# Side-chain swaps in a minibinder against a Dyadobacter DUF4332 protein

The target was a DUF4332 domain-containing protein from Dyadobacter.

Target sequence: MTYNTNQPIATSATRTVYPTTSPNTEPDNLKLIDGIGPKIEELFNKEGIYTYEQLAEASVIRMAGILKKAGPRFQIQNPSSWPKQAAFARDHKWEELAQLKLSLMAGKV

Starting binder sequence: DNYIIDKILKMSKSEMLDFAKTILKANDELINDDDEDVDFDLVDETMENMEKYFKVLMNGLGGSKKYERRYERKKKAVEKKMREKRKRKALRAQ

The predicted pose of the binder on its target:
């Protein structure tokens, strides 16, 4: 009775962004990422980045823009390694994360 | 892969000067920040990066003893501020 054969298929090429003000999940501890302290965690939470998955998917350009808007001491931070670190944390690959952190300390790759 | 270094290398001289002033302001913010909840490893990394960026900027600008002295003075002030905060944190942990 409730079928509507004229409805568009939601899986088509229409790009739908669902901006939501409420997080879908409990926030992760972003401070486990080398380079992210309590102030950057708060900053990213305000921009809608709460989880390792969200951070892993964030572009460097987007993150750099957030940091630039926040002021001089944040603008100088280098977010390039944060998505890879977050991907390891998302996947509970704690040993791989520790190895990456050691690599970052040794040479800033 | 350092996003900031890549940007500096593409800057005009005017942009380099502005970014050097931004680094000086970043040091001022650290000096004037009274928050005692400090991630000292993050501050140390930030200081190391600022010094690296400032050297690249000064090379691109042909040097400037005025800015280099200002940077060194502010760097020492940040280091002093962080030593004082470390001492207070250590006393709280006793």
């Amino acid at each position: 009775m409730t079928y509507n054969t004229n409805q568009p298929i939601a899986t088509s090429a229409t790009r739908t962004v669902y901006p939501t003000t409420s997080p879908n999940t409990e926030p992760d501890n972003l401070k486990l990422i080398d380079g992210i302290g309590p102030k950057i965690e708060e900053l990213f939470n305000k921009e809608g980045i709460y989880t390792y998955e969200q951070l892993a998917e964030a572009s460097v350009i987007r993150m750099a823009g957030i940091l630039k808007k926040a002021g001089p001491r944040f603008q100088i931070q280098n977010p390039s390694s944060w998505p890879k670190q977050a991907a390891f944390a998302r996947d509970h690959k704690w040993e791989e994360l520790a190895q990456l952190k050691l690599s970052l300390m040794a040479g800033k790759v | 892969d350092n996003y900031i270094i890549d940007k500096i290398l593409k800057m005009s001289k005017s942009e380099m000067l502005d970014f050097a002033k931004t680094i000086l302001k970043a040091n001022d913010e650290l000096i004037n920040d009274d928050d005692e909840d400090v991630d000292f490893d993050l501050v140390d990394e930030t200081m190391e990066n600022m010094e690296k960026y400032f050297k690249v900027l000064m090379n691109g600008l042909g040097g400037s003893k005025k800015y280099e002295r200002r940077y060194e003075r502010k760097k020492k002030a940040v280091e002093k501020k962080m030593r004082e905060k470390r001492k207070r944190k250590a006393l709280r942990a006793q």

All structures and binding outcomes described here were predicted by computation, and none was measured.

## 1. Tyr3→Ile

With Tyr3→Ile included, the binder was predicted to underperform the starting design. Tyr3, in the binder's first helix, had rested against the target's Val60 and Ala64, whereas isoleucine only grazed Val60, Asn78 and Ser80. The shorter, branched side chain probably could not cover the same nonpolar patch.

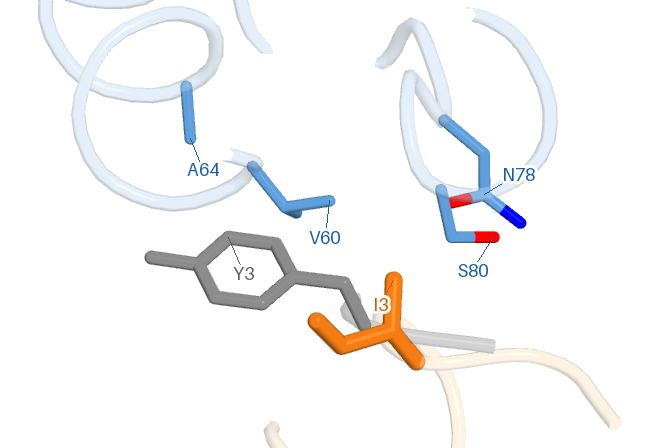
Tyr3→Ile beside target Val60, Ala64, Asn78 and Ser80, with the old side chain gray, the new one orange and target residues blue. Throughout, dashed lines are the polar contacts of just the one model drawn; the text counts only contacts that most of the models share.

## 2. Ala26→Ile/Leu42→Glu

Variant Ala26→Ile/Leu42→Glu was modelled as a compromised binder. In helix 2, Ile26 kept alanine's contacts with the target's Pro72 and Arg73 and added Ile76. In helix 3, Glu42 lay against target Lys39, where leucine had skimmed Gly35 and Gly37. Binder Asp33 lost its salt bridges to Lys39 and Arg73, which may have outweighed these gains, although neither swap could be blamed individually.

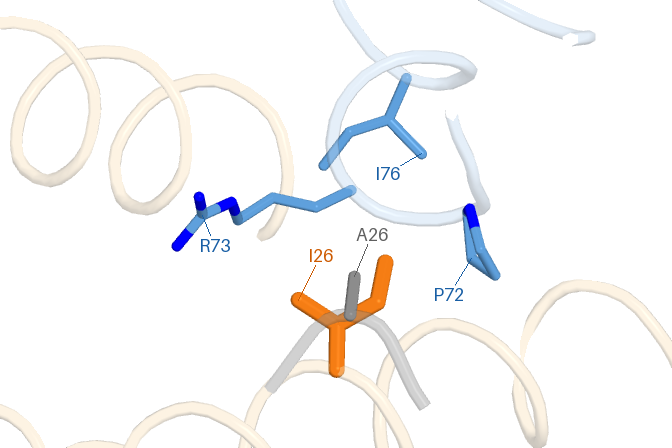
Ala26→Ile with target Pro72, Arg73 and Ile76.

## 3. Leu30→Phe

The Leu30→Phe variant's predicted engagement with the target intensified. Leu30, in helix 2, had made no consistent contact, but phenylalanine reached the target's Arg73. Aromatic faces pair well with arginine's flat, charged end, which may explain the gain. This variant became the current lead.

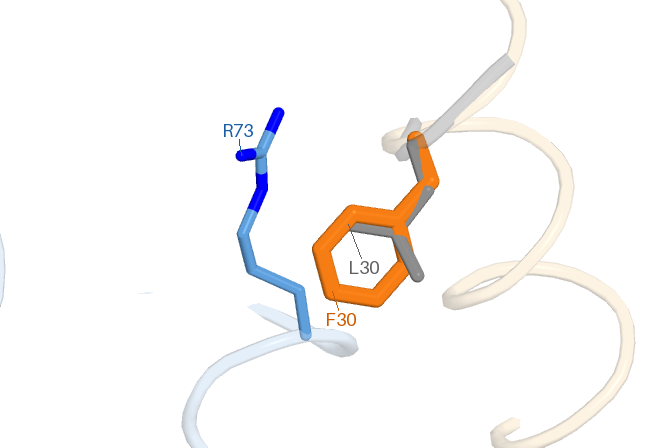
Leu30→Phe with target Arg73.

## 4. Ala26→Ile/Asp39→Ile

The computed verdict on Ala26→Ile/Asp39→Ile was much poorer binding than the current lead. Ala26 had sat against the target's Pro72 and Arg73, while the binder's loop residue Asp39 had no stable contact. The variant could not be placed reliably on the target, leaving no new contacts to interpret. Crowding at position 26 and the loss of charge in the loop were both possible causes.

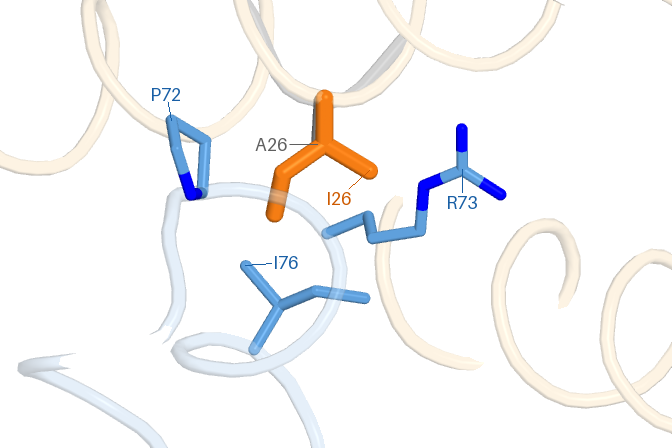
Ala26→Ile near target Pro72, Arg73 and Ile76, with the variant superimposed on the earlier design's pose.

## 5. Tyr3→Gln

The binder with Tyr3→Gln was a far weaker predicted hit than the current lead. Glutamine held no lasting contact in place of tyrosine's packing on target Val60 and Ala64, and binder Phe19 also came away from target Gln75. Together with the isoleucine result, this suggested that position 3 needed a broad ring.

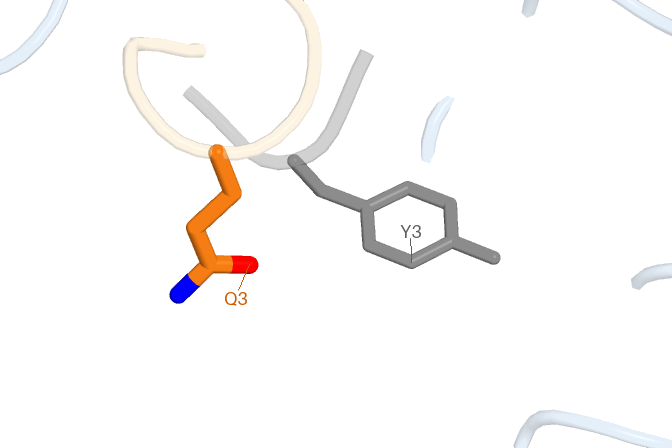
Tyr3→Gln, with the old binder superimposed on the new pose and no target residue near enough to draw.

## 6. Phe19→Leu/Leu42→Ile

In mutant Phe19→Leu/Leu42→Ile, predicted binding was diminished. Phe19, in helix 2, had covered the target's Gln75 and Ile76, but leucine only brushed Gln75. Ile42 retained leucine's contact with target Gly35 and added Ile36. Elsewhere, binder Tyr53 gained packing on Ile76 and binder Ile4 left target Asn78. Losing the ring at position 19 was a plausible cost, but was not tested alone.

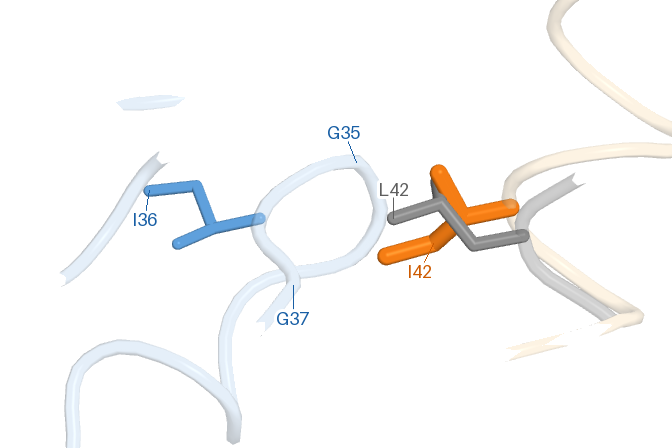
Leu42→Ile with target Gly35, Ile36 and Gly37.

## 7. Glu29→His

As long as Glu29→His was present, the binder was expected to fall far short of the current lead. Glu29, in helix 2, had packed against the target's Pro72 and hydrogen-bonded to the backbone of Arg73. Histidine merely lay against Arg73, and binder Asp33 lost its salt bridge to target Lys39. A flexible acid probably suited this positively charged region better than a ring.

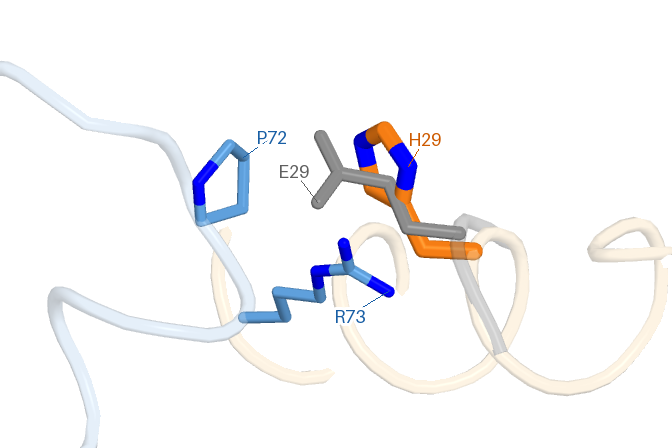
Glu29→His with target Pro72 and Arg73.

## 8. Glu29→Trp

Variant Glu29→Trp behaved in the prediction as a severely compromised binder. Tryptophan likewise exchanged the Pro72 contact and the hydrogen bond for packing on target Arg73, which binder Ala26 no longer touched. New hydrogen bonds from the backbone of binder Tyr3 to target Asn78 and Ser80 did not compensate. The benefit of a ring at position 30 apparently did not extend to its neighbour.

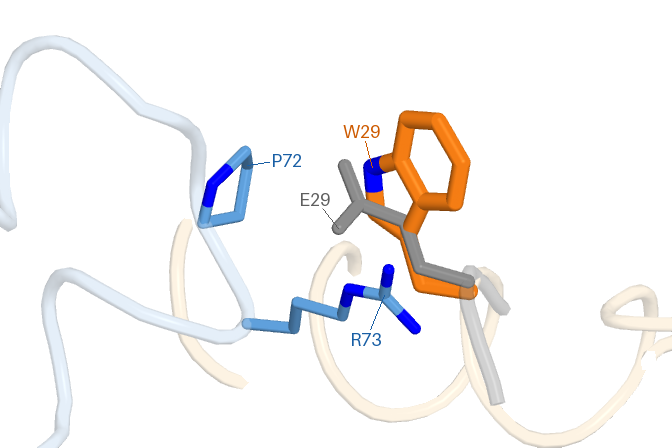
Glu29→Trp with target Pro72 and Arg73.

## 9. Thr46→Ser

The Thr46→Ser variant's engagement with the target likely strengthened. Serine, in helix 3, kept threonine's hydrogen bond to target Gln77 but gave up packing on Ile76. Binder Asn2 replaced Ile4 against target Asn78, and Tyr3's backbone bonded to Asn78 and Ser80, while Glu29's bond to the Arg73 backbone and Asp33's salt bridge to Lys39 disappeared. Removing a methyl group may have let the binder settle differently. This variant became the current lead, retaining Phe30.

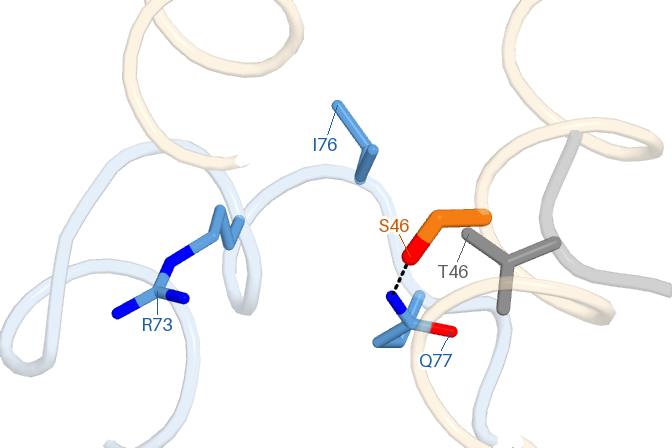
Thr46→Ser with target Arg73, Ile76 and Gln77.

## 10. Tyr53→Met

For Tyr53→Met, the prediction came down to poorer binding. Tyr53, in helix 3, had both packed on the target's Ile76 and hydrogen-bonded to its backbone. Methionine, lacking a hydroxyl, preserved only the packing. Binder Ile4 reached Ile76 and Glu29 regained its hydrogen bond, but Asn2 and Tyr3 lost their hold on target Asn78. Tyrosine's dual role therefore seemed valuable.

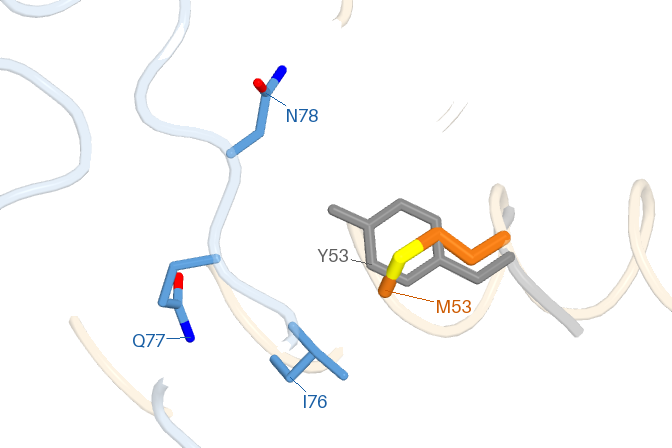
Tyr53→Met with target Ile76, Gln77 and Asn78.

## 11. Leu42→Ser

The binder carrying Leu42→Ser was computed to be a weaker hit than the current lead. Leu42 by then nestled among the target's Lys39, Ile40, Phe74 and Gln77, and serine maintained none of these contacts. Binder Asp39 also released target Lys39, and Glu29 traded its salt bridge with Arg73 for a hydrogen bond to that residue's backbone. A small polar group probably left this partly hydrophobic site unfilled.

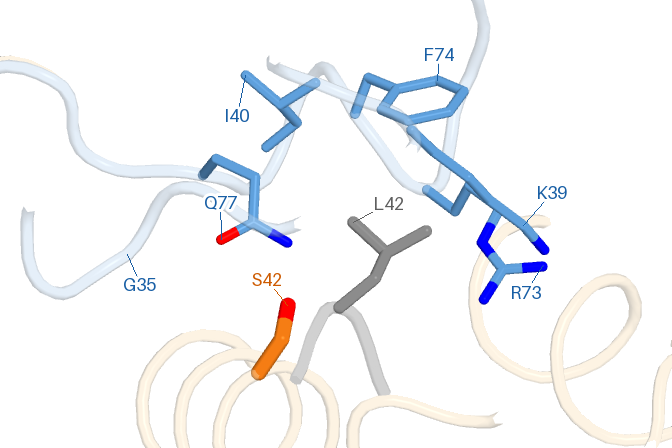
Leu42→Ser with surrounding target residues, including Lys39, Ile40, Phe74 and Gln77.

## 12. Phe30→Tyr

Mutant Phe30→Tyr showed reduced binding in the model. Both rings lay against the target's Arg73, so the local contacts did not explain the decline. Farther away, binder Leu42 gained target Gly35, while binder Asp39 lost Pro38 and Lys39, including its hydrogen bond. The added hydroxyl may have disturbed the fit indirectly.

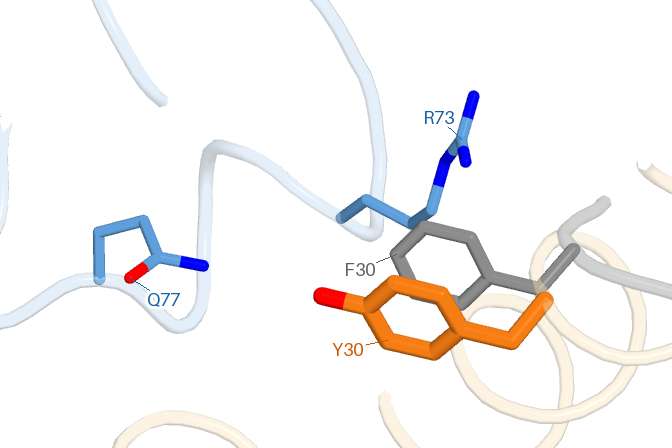
Phe30→Tyr with target Arg73 and Gln77.

## 13. Asp39→Glu

With Asp39→Glu in place, the binder was predicted to track the current lead closely. The longer acid kept the hydrogen bond to the target's Lys39 backbone, and its packing moved from Pro38 and Lys39 to Gly37 and Pro38. Binder Glu29 regained its hydrogen bond, while Asp35 lost its salt bridge to Lys39 and Leu42 left Lys39 and Ile40. Either acid seemed acceptable, and aspartate was retained.

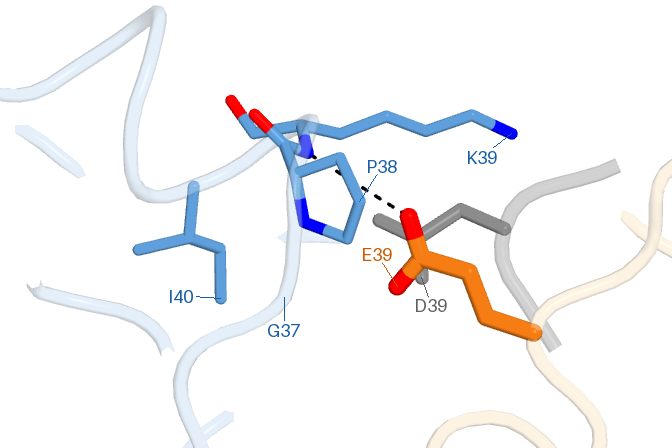
Asp39→Glu with target Gly37, Pro38, Lys39 and Ile40.

## 14. Phe30→Asp/Asp41→Ser

Variant Phe30→Asp/Asp41→Ser emerged from the calculation as a greatly impaired binder. Phe30 had rested on the target's Arg73, and Asp41, in helix 3, had only lightly touched Gly37. No dependable pose was found for the variant. Although aspartate could in principle pair with arginine, losing the ring may have been costly; the two swaps could not be separated.

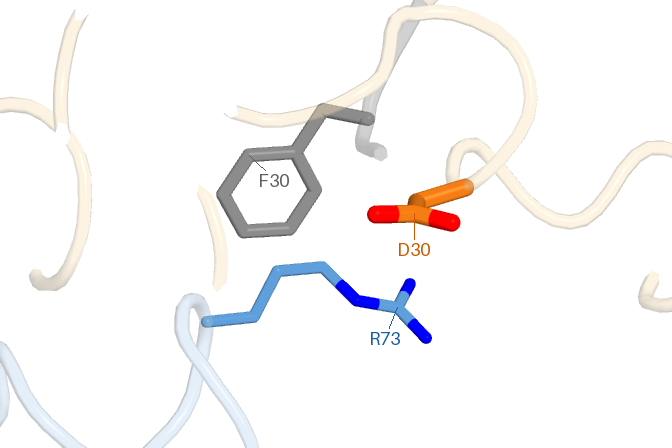
Phe30→Asp near target Arg73, with the variant overlaid on the earlier design's pose.

## 15. Glu45→Ser/Met82→Tyr

The Glu45→Ser/Met82→Tyr variant's modelled engagement with the target increased. Glu45, in helix 3, had leaned on target Gly35, whereas serine hydrogen-bonded to Gln77, and binder Asp41 came to rest on Gly37. Position 82, in helix 4, made no persistent target contact with either side chain. The new hydrogen bond offered a plausible explanation, though neither swap was isolated. Both were carried into the current lead.

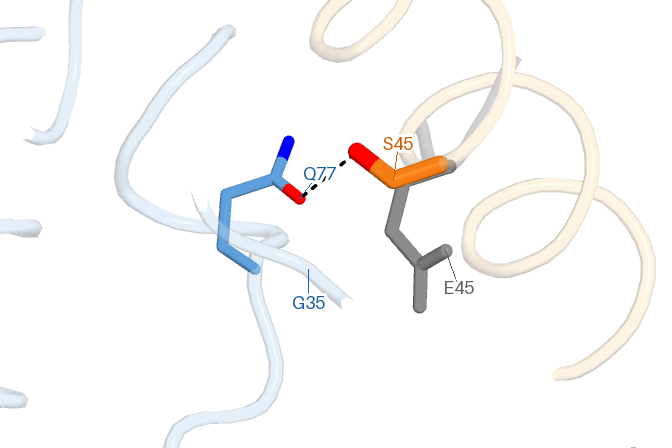
Glu45→Ser with target Gly35 and Gln77.

## 16. Asn2→Gln/Asp39→Ser

The net prediction for Asn2→Gln/Asp39→Ser was much poorer binding. Near the binder's N terminus, Asn2 had packed on target Asn78, which glutamine scarcely reached. Asp39 had fitted against the target's Gly37, Pro38 and Lys39 and bonded to the Lys39 backbone, but serine only grazed Pro38. Binder Tyr3's hydrogen bonds and Asp41's contact with Gly37 also vanished. Two separate regions loosened, so either swap could have contributed.

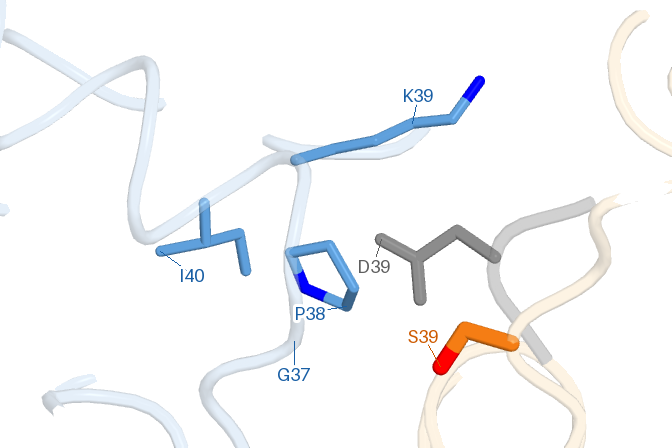
Asp39→Ser with target Gly37, Pro38, Lys39 and Ile40.

## 17. Asp39→His/Ser46→Arg

The binder with Asp39→His/Ser46→Arg was a much weaker computed hit than the current lead. His39 retained only the contact with target Pro38. Arg46 lost serine's hydrogen bond to Gln77 and brushed the target's Gly35, Ile40, Ile76 and Gln77. The binder shifted position, separating its Asn2, Asp41 and Leu42 from target Asn78, Gly37 and Ile40, respectively. Removing an acid and adding a bulky cation near the target's basic residues could each have been unfavorable.

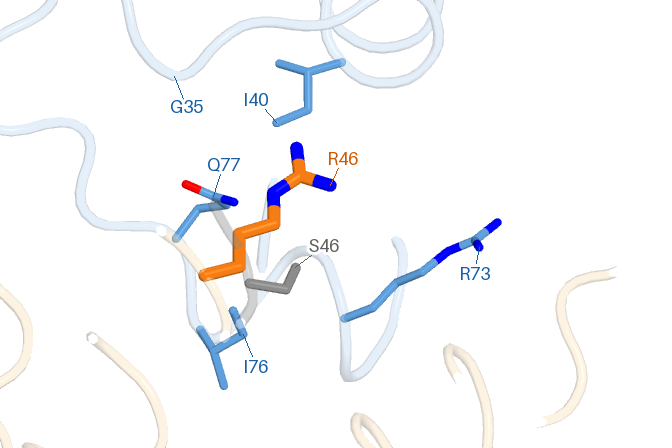
Ser46→Arg with target Gly35, Ile40, Arg73, Ile76 and Gln77.

## The final design and the target's preferences

The best design was variant 15, which combined Leu30→Phe/Glu45→Ser/Thr46→Ser/Met82→Tyr. It was predicted to bind far better than the starting design, with a confidently modelled interface.

Final binder sequence: DNYIIDKILKMSKSEMLDFAKTILKANDEFINDDDEDVDFDLVDSSMENMEKYFKVLMNGLGGSKKYERRYERKKKAVEKKYREKRKRKALRAQ

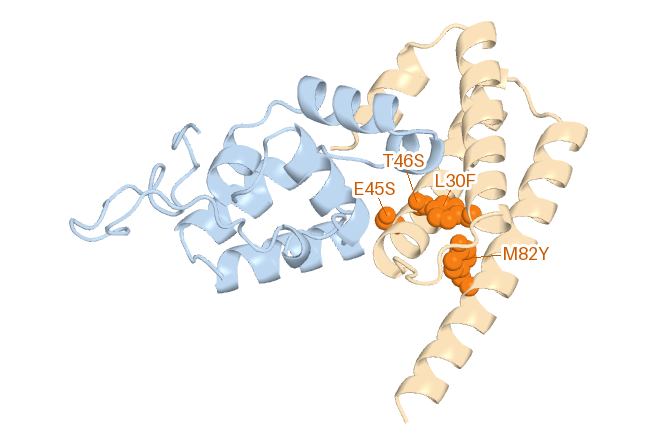
The final complex, with the target pale blue, the binder pale orange and side chains that differ from the start shown as orange spheres.

The predictions favored aromatic binder residues at three sites: Tyr3 over the target's Val60 and Ala64, Phe30 against Arg73, and Tyr53 packing on Ile76 while bonding to its backbone. They also favored hydrophobic Leu42 beside target Ile40 and Phe74, and a small hydroxyl-bearing Ser46 at Gln77. Support for Ser45, Phe19 and the small Ala26 came only from paired swaps.

Acids suited the target's basic surface. Binder Glu29, Asp33 and Asp35 formed salt bridges with Arg73, Lys39 or both, and position 39 accepted aspartate or glutamate beside the Lys39 backbone.

The models argued against isoleucine or glutamine at binder position 3, rings at 29, tyrosine at 30, serine at 42 and methionine at 53. Isoleucine at 26, arginine at 46 and non-acidic residues at 39 also appeared best avoided, although each was seen only alongside a second swap.